# Shaping an antibody Fv against ThiS

The target was the bacterial thiamine biosynthesis protein ThiS: MPTLRINGETRDAPTPLAIDALLVHLGRDPSLPGVAVAVGDRVVPRSLWPTTEVADGDHVEIITASQGG

The starting Fv, numbered sequentially along each chain, was: VH: EVQLVESGGALVQPGRSLRLSCAASGFFSSFLNLHWVRQAPGKGLEWVSGIRSAGDYTGYADSVKGRFTISRDNAKNSLYLQVNSLRAEDTALYYCVKPPSLVISRSGDLKFTYYWGQGTLVTVSS VL: DIVMTQFPLSLPVTPGEPASISCRSSQSLLDSEGYSFLDWYLQKPGQSPQLLIYLASNRASGVPDRFSGSGSGTDFTLKISRVEAEDVGVYYCMQSLEPTTFGQGTRLEIK

The predicted pose of the binder on its target:
């Protein structure tokens, strides 16, 4: 079973899949603002999410920007 | 080894319908973005339709909207194109395509994946 | 749809000489991050297309370094520094920013 490490937690994921599809898989809407994604040490711009794939064992960071209190 | 194999092309009369199939083999199968691209004999490449990996979004070229329907069966690792109301202008070799994608390796190296099938021939002739 | 225009459409080349193919889009292919969504393919006789250049300038794996891509926005160029016999075929530019469209193709032949 393929897995990813997402924000430090190991999760089952049907890799390979594009980053926008990953976000949908995680219950998120990739069209909403305020989200940044990194694979390994590389930040992936939103414009490349549909064409950048994550693979088995990748380390993914998903960062949600806050507007403050 | 990853392969895309198309089938279902035939010689048919105008106004008829066909269902084109693409079988994906190998380990990549169920969540990739896939396209149909066609090439008329002696002519250039024309994108026809695409489907996103989850099956949620589909797109069509203006020349085929309303006549062609793309679909996917993830359990069978198969992509389909229902081609209705065929016209002479639809005569072409139809390719199943996984478009280029970037993969960031753990070493940080950039790799690209893409796949094209061999095509299935549709001939529309009176 | 974004119209992709290639020139020349026919390109006879003497082996060992450079070649240059131009591609122009009817709309900018730049995204908000500065990437140009333009790929180059080569279709050799009797074969399926193979990717040469990804995102205007990135050479695909296994593609010889005599191939290079440049340009941004609406104007793009594929260069071959020294043409070899194996480079014969039809070259296509393709945009992937909007519903995908291809240029008409440039047929490269050895003269």
């Amino acid at each position: 079973m393929p897995t990813l490490r997402i924000n430090g937690e190991t999760r089952d994921a049907p890799t390979p899949l594009a980053i926008d599809a990953l976000l949908v898989h995680l219950g998120r809407d990739p069209s909403l603002p305020g989200v940044a994604v990194a694979v390994g040490d590389r930040v992936v711009p939103r414009s490349l999410w549909p064409t950048t794939e994550v693979a088995d064992g990748d380390h993914v960071e998903i960062i949600t920007a806050s507007q403050g209190g | 080894e990853v392969q895309l194999v198309e089938s279902g092309g035939a010689l048919v009369q105008p106004g008829r319908s066909l269902r084109l199939s693409c079988a994906a083999s190998g380990f990549f199968s169920s969540f990739l973005n896939l396209h149909w691209v066609r090439q008329a004999p002696g002519k250039g490449l024309e994108w026809v339709s695409g489907i996103r990996s989850a099956g949620d979004y589909t797109g069509y070229a203006d020349s085929v909207k309303g006549r062609f329907t793309i679909s996917r069966d993830n359990a069978k690792n198969s992509l389909y194109l229902q081609v209705n109301s065929l016209r002479a202008e639809d005569t072409a070799l139809y390719y199943c395509v996984k478009p280029p994608s970037l993969v960031i390796s753990r070493s940080g190296d950039l790799k690209f994946t893409y796949y094209w099938g061999q095509g299935t021939l549709v001939t529309v002739s009176s | 749809d974004i119209v992709m225009t290639q020139f020349p459409l026919s390109l006879p080349v003497t082996p060992g000489e450079p070649a240059s193919i131009s591609c122009r889009s009817s709309q900018s292919l730049l995204d908000s991050e500065g990437y140009s969504f333009l790929d180059w393919y080569l279709q050799k006789p009797g074969q399926s297309p193979q990717l040469l250049i990804y995102l205007a300038s990135n050479r695909a794996s296994g593609v010889p370094d005599r191939f290079s891509g440049s340009g941004s926005g609406t104007d793009f160029t594929l260069k071959i520094s020294r043409v070899e016999a194996e480079d014969v075929g039809v070259y296509y530019c393709m945009q992937s920013l909007e519903p995908t469209t291809f240029g008409q193709g440039t047929r490269l032949e050895i003269k």

All structures and outcomes here were computed predictions, untested by experiment.

## CDR-H3 and the light-chain contact patch

In the first step, heavy-chain p.Ser101Gln with p.Leu110Gln made predicted binding far weaker. In CDR-H3, Ser101 had hydrogen-bonded to target Glu53, and Leu110 had rested against target Arg42. The variant could not be placed reliably on the target. Crowding at 101 or lost hydrophobic packing at 110 might have been responsible, but the pair did not separate them.

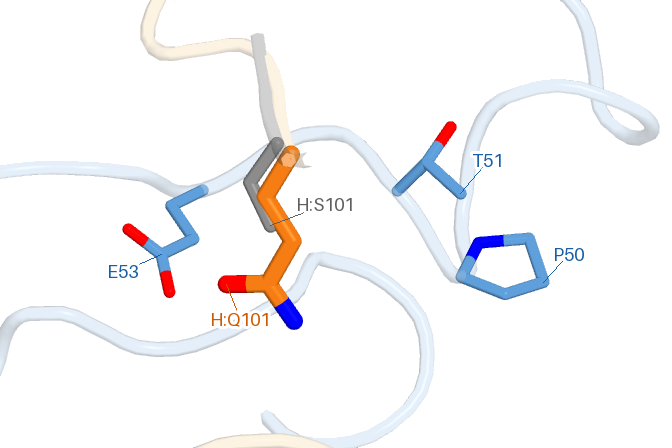
Heavy-chain p.Ser101Gln near target Pro50, Thr51 and Glu53, with the old side chain gray, the new one orange and target residues blue. Throughout, dashed lines are the polar contacts of just the one model drawn; a bond that most other predictions lack is treated as absent in the text.

Heavy-chain p.Asp56Phe with light-chain p.Tyr35Leu was likely a wash. In CDR-H2, phenylalanine reached target Val24 where aspartate had made no lasting contact. In CDR-L1, leucine kept the tyrosine's contact with target Leu48 but lost Pro45. Heavy-chain Ser29 also settled against target Pro16. Gains and losses may have cancelled, and the starting design remained the parent.

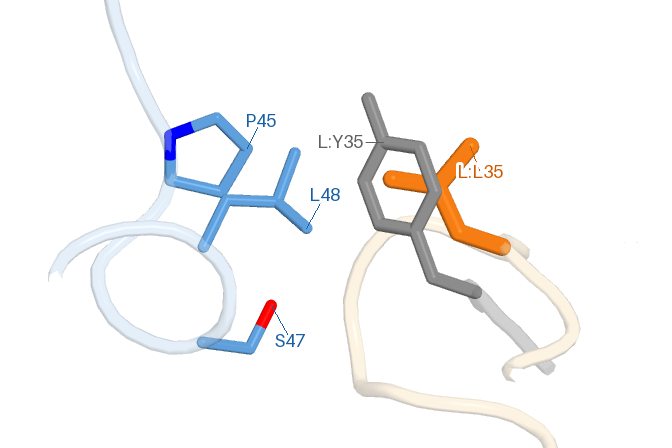
Light-chain p.Tyr35Leu beside target Pro45, Ser47 and Leu48.

Our calculations indicated that heavy-chain p.Leu110Phe with light-chain p.Tyr35Phe was roughly neutral toward complex formation. Phe110 lay against target Arg42 as leucine had, and Phe35 still covered target Pro45 and Leu48. The tyrosine hydroxyl therefore seemed dispensable, with nonpolar surface doing the work at both sites. Neither replacement was kept.

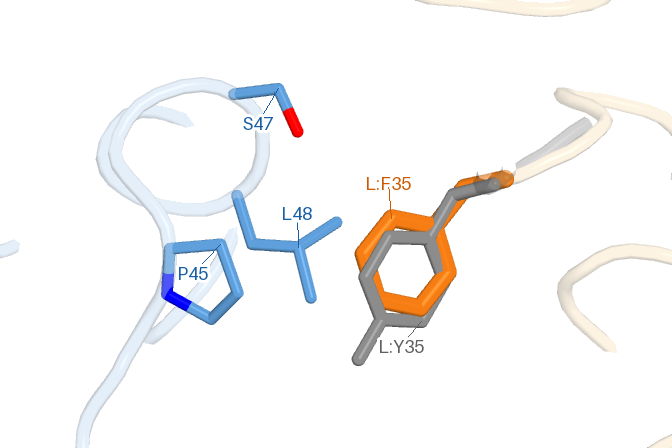
Light-chain p.Tyr35Phe beside target Pro45, Ser47 and Leu48.

## CDR-H2 and the first loop of each chain

The predicted affinity conferred by heavy-chain p.Ser53Gly exceeded that of the parent. Both serine and glycine only grazed target Ala21, so the changes lay elsewhere: heavy-chain Ser29 and Leu32 packed against target Pro16, and light-chain framework Tyr54 hydrogen-bonded to target Thr51. Glycine's backbone freedom may have let the Fv seat itself better. This variant became the parent.

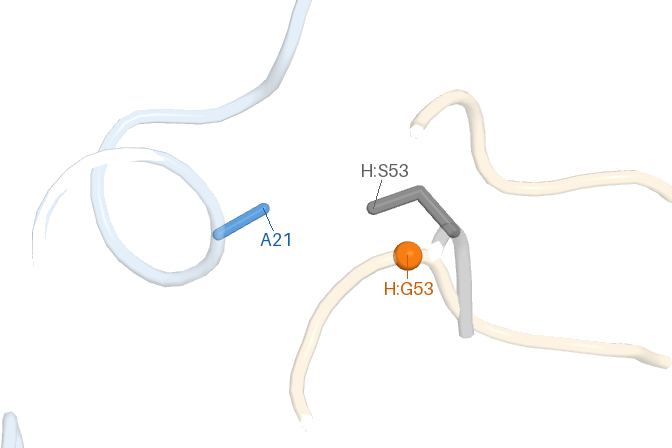
Heavy-chain p.Ser53Gly next to target Ala21.

With light-chain p.Tyr35Thr, modelled binding went sharply down against the parent. The ring had covered target Pro45 and Leu48, and with threonine no dependable complex emerged. Since leucine and phenylalanine had been tolerated in earlier pairs, threonine was probably too short and polar for this hydrophobic patch.

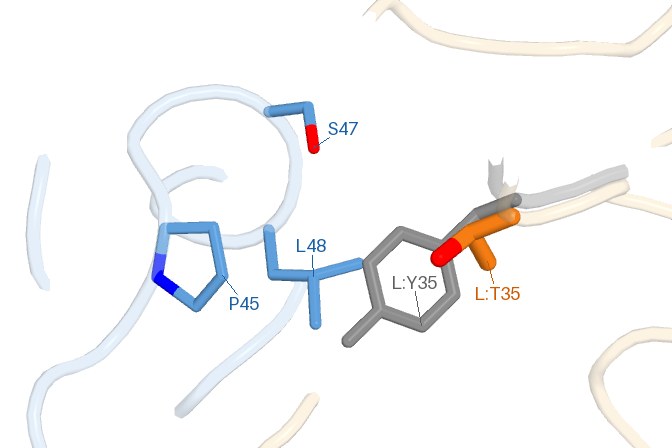
Light-chain p.Tyr35Thr, laid onto the parent's pose, near target Pro45, Ser47 and Leu48.

In a word, the prediction for heavy-chain p.Ser29Gly with light-chain p.Tyr35Met was worse, and by a wide margin. Ser29 in CDR-H1 had hydrogen-bonded to the backbone of target Pro14 and Pro16, which a glycine, having no hydroxyl, could not do in the same way. Methionine put a flexible chain in place of the ring over target Pro45 and Leu48. The variant's placement was uncertain, and either replacement could have been the cause.

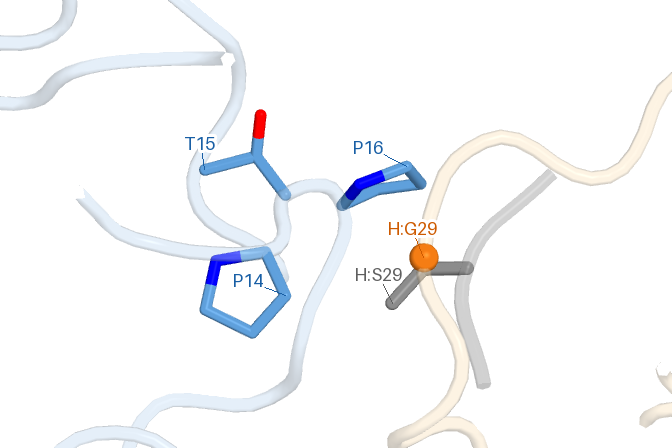
Heavy-chain p.Ser29Gly beside target Pro14, Thr15 and Pro16.

Heavy-chain p.Phe27Pro made computed binding much weaker. The CDR-H1 phenylalanine had packed against target Pro16, and the proline variant found no convincing fit. Besides removing an aromatic ring, proline restricts the backbone, so it may have distorted the loop that also presented Ser29, Phe31 and Leu32.

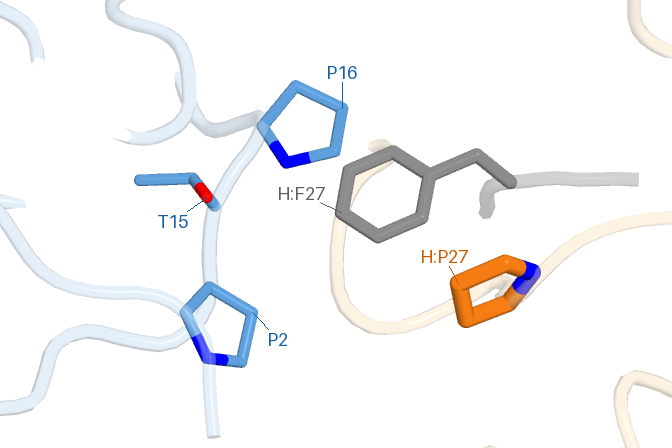
Heavy-chain p.Phe27Pro, laid onto the parent's pose, near target Pro2, Thr15 and Pro16.

Heavy-chain p.Asn33Arg probably left matters about even. Arginine preserved this CDR-H1 position's hydrogen bond to the backbone of target Pro50 and added packing against Thr51, while heavy-chain Leu32 reached target Glu53. However, heavy-chain Phe27 left target Pro16, and light-chain Tyr54 lost its bond to target Thr51. The longer side chain apparently just redistributed contacts, and the parent stood.

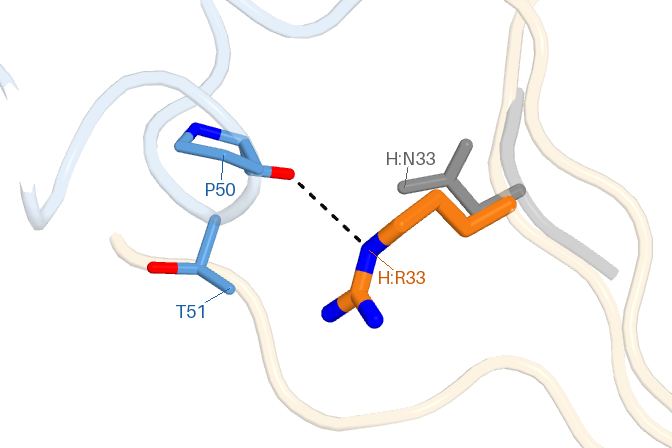
Heavy-chain p.Asn33Arg beside target Pro50 and Thr51.

The calculations indicated that heavy-chain p.Ala54Leu favored complex formation. From CDR-H2, alanine had touched Asp20 and Ala21 on a target helix; leucine kept these and extended to Val24, plausibly burying more nonpolar surface. Heavy-chain Leu32 also met target Glu53. The gain came despite lost hydrogen bonds from heavy-chain Asn33 to target Pro50 and from light-chain Tyr54 to target Thr51. This step supplied the new parent.

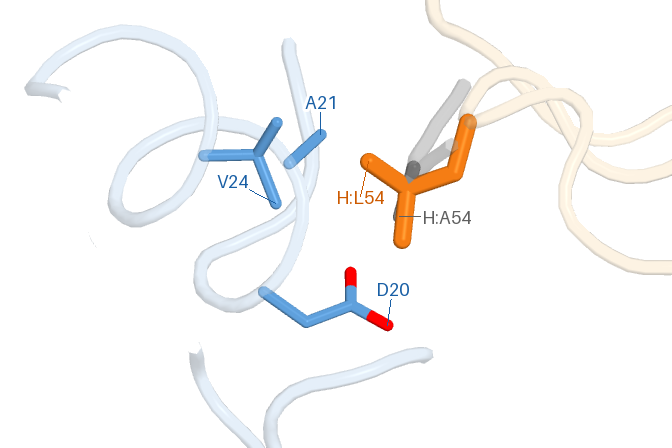
Heavy-chain p.Ala54Leu against target Asp20, Ala21 and Val24.

## Along CDR-H3

The expected affinity with heavy-chain p.Arg106Gly trailed that of the parent. Neither residue held a steady contact here, so the contacts offered no explanation. In the starting design, though, Arg106 had hydrogen-bonded to the backbone of target Asp56 and Gly57. Glycine may have removed a loose attraction to that acidic loop, or made CDR-H3 too mobile.

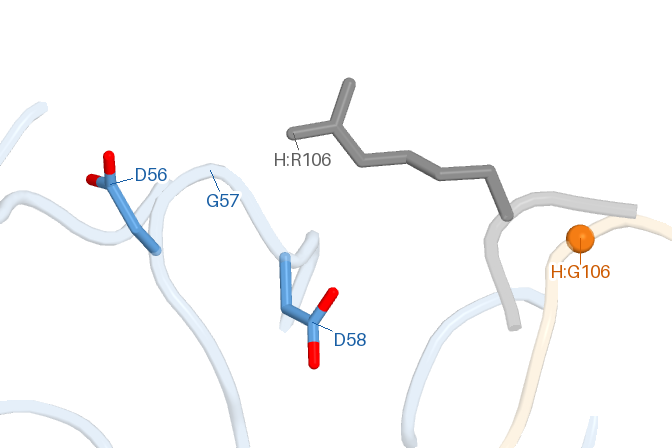
Heavy-chain p.Arg106Gly near target Asp56, Gly57 and Asp58.

For heavy-chain p.Ser101Ala with p.Leu102Ile, predicted binding went up against the parent. Alanine gave up the hydrogen bond to target Glu53 but still packed against it. Isoleucine, like leucine, paired backbone to backbone with target Thr51 and Glu53 and packed on Thr52. In the light chain, Glu33 gained target Ser47, Tyr54 regained target Thr51, and Phe37 lost target Leu48. Isoleucine's preference for an extended backbone may have steadied the pairing, though neither replacement was tested alone. Both were carried forward.

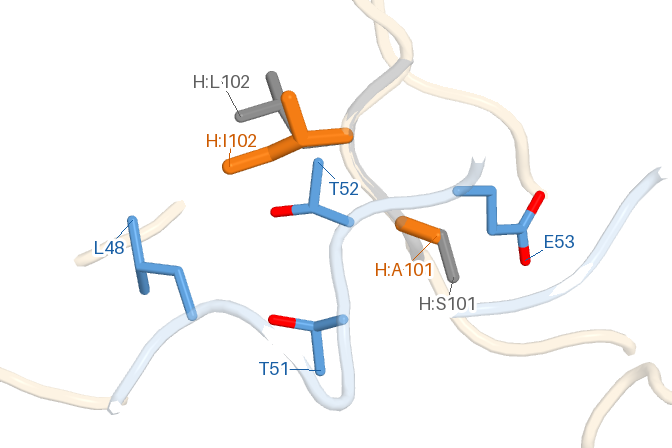
Heavy-chain p.Ser101Ala and p.Leu102Ile alongside target Leu48, Thr51, Thr52 and Glu53.

The best single word for the modelled effect of heavy-chain p.Thr113Ser was neutral. Threonine had hydrogen-bonded to target Glu53, whereas serine merely brushed it. That bond apparently mattered little, perhaps because heavy-chain Lys98 already supplied the glutamate with a salt bridge. The parent kept its threonine.

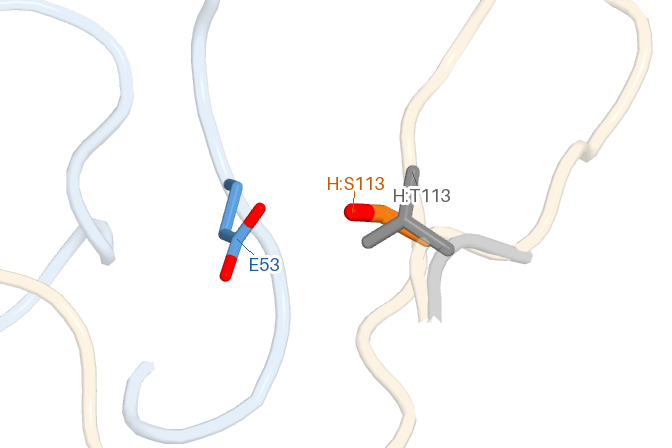
Heavy-chain p.Thr113Ser near target Glu53.

Heavy-chain p.Ile102Val with p.Val103Tyr weakened predicted binding greatly. Val102 retained the backbone bonds to target Thr51 and Glu53 but, one carbon shorter, no longer packed on Thr52. Tyr103 was as marginal to target Glu53 as valine had been, and light-chain Tyr54 lost its bond to target Thr51. Backbone pairing alone thus seemed insufficient, but the cost could have come from either the lost packing or the bulky tyrosine.

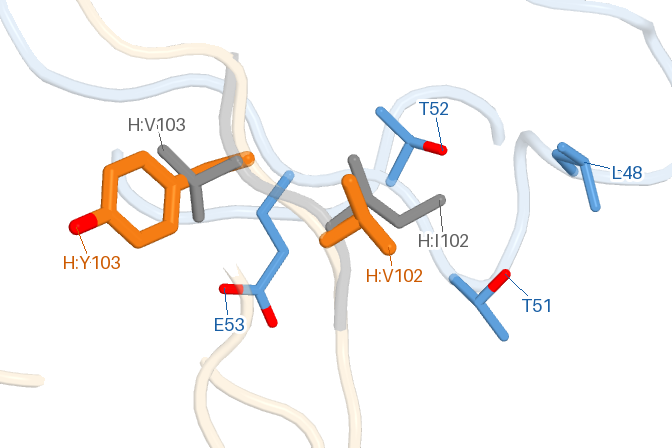
Heavy-chain p.Ile102Val and p.Val103Tyr alongside target Leu48, Thr51, Thr52 and Glu53.

Heavy-chain p.Val103Gly was likely a major setback. Both residues scarcely reached target Glu53, and the bond lost between heavy-chain Thr113 and that glutamate had already appeared expendable. The contacts therefore explained little. More plausibly, the β-branched valine helped hold the loop extended beside the target's strand, a role glycine would fill poorly.

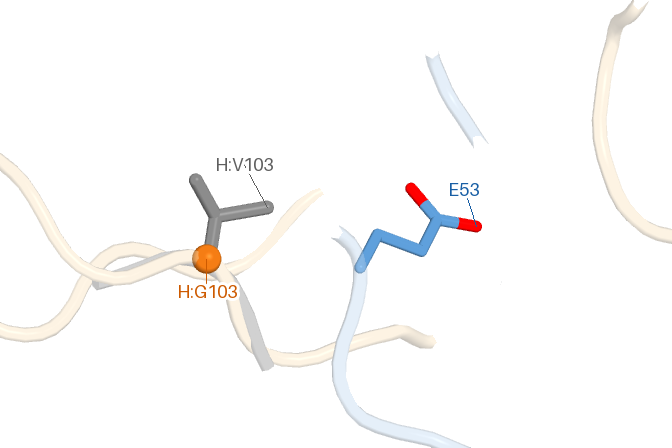
Heavy-chain p.Val103Gly near target Glu53.

By our calculations, heavy-chain p.Phe112Thr neither favored nor disfavored complex formation appreciably. Neither side chain engaged the target consistently. Hydrogen bonds from heavy-chain Thr113 to target Glu53 and from light-chain Tyr54 to target Thr51 disappeared, again suggesting that they were secondary. The replacement was not retained.

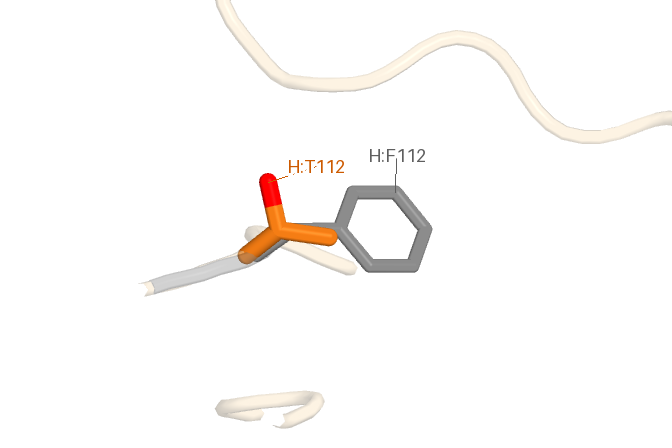
Heavy-chain p.Phe112Thr, with no target residue close enough to be drawn.

The computed affinity with heavy-chain p.Gly108Ala fell far short of the parent's. The glycine backbone had hydrogen-bonded to target Arg42, while alanine made no persistent contact. Heavy-chain Leu110 also came off target Arg42 and light-chain Leu55 off target Leu48, although heavy-chain Ile104 gained target Thr52. The loop probably needed a backbone conformation readily available only to glycine, so that one added methyl group shifted the interface.

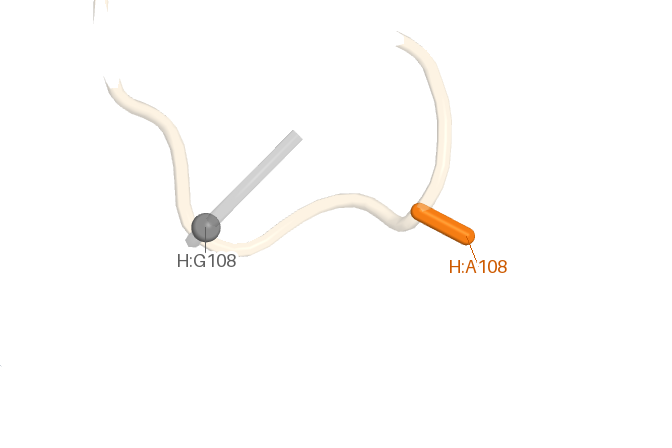
Heavy-chain p.Gly108Ala, with the parent laid onto the new pose and no target residue close enough to be drawn.

## The whole interface

The best design carried heavy-chain p.Ser53Gly, p.Ala54Leu, p.Ser101Ala and p.Leu102Ile, with the light chain unchanged. It was predicted to bind far better than the starting Fv, through a confidently modelled interface.

Its sequence was: VH: EVQLVESGGALVQPGRSLRLSCAASGFFSSFLNLHWVRQAPGKGLEWVSGIRGLGDYTGYADSVKGRFTISRDNAKNSLYLQVNSLRAEDTALYYCVKPPAIVISRSGDLKFTYYWGQGTLVTVSS VL: DIVMTQFPLSLPVTPGEPASISCRSSQSLLDSEGYSFLDWYLQKPGQSPQLLIYLASNRASGVPDRFSGSGSGTDFTLKISRVEAEDVGVYYCMQSLEPTTFGQGTRLEIK

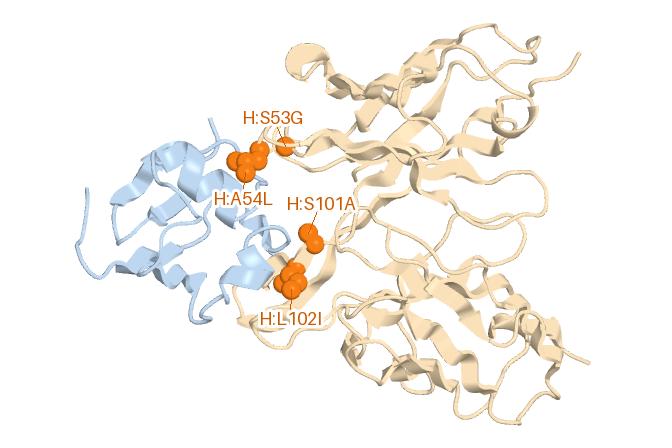
The final complex, with the target pale blue, the Fv pale orange and side chains that differ from the start as orange spheres.

The predictions favored a binder whose CDR-H3 paired its backbone with target Thr51 and Glu53. In the heavy chain, this went with a small residue at 101, an isoleucine at 102 long enough to reach target Thr52, and valine at 103. Around target Val39 and Arg42, they favored hydrophobic side chains at heavy-chain 104 and 110, with glycine at 108. Arginine was preferred to glycine at heavy-chain 106, near target Asp56. Salt bridges from heavy-chain Arg52 to target Asp20 and from Lys98 to target Glu53 were present in both the starting and best designs, but were never tested by replacement.

On the helix bearing target Ala21 and Val24, the models favored leucine at heavy-chain 54 with glycine before it. The target's Pro14 to Leu17 loop was held by heavy-chain Ser29 through hydrogen bonds and by Phe31 and Leu32 through packing. Target Pro45 and Leu48 suited an aromatic residue or leucine at light-chain 35, with light-chain Asp31 bonding to target Ser47 nearby.

The predictions argued against threonine at light-chain 35 and, in the heavy chain, proline at 27, glycine at 103 or 106, and alanine at 108. The heavy-chain pairs Gln101 with Gln110 and Val102 with Tyr103 also fared badly, as did heavy-chain Gly29 with light-chain Met35. Overall, nonpolar fit and loop shape appeared to matter more than preserving peripheral side-chain hydrogen bonds.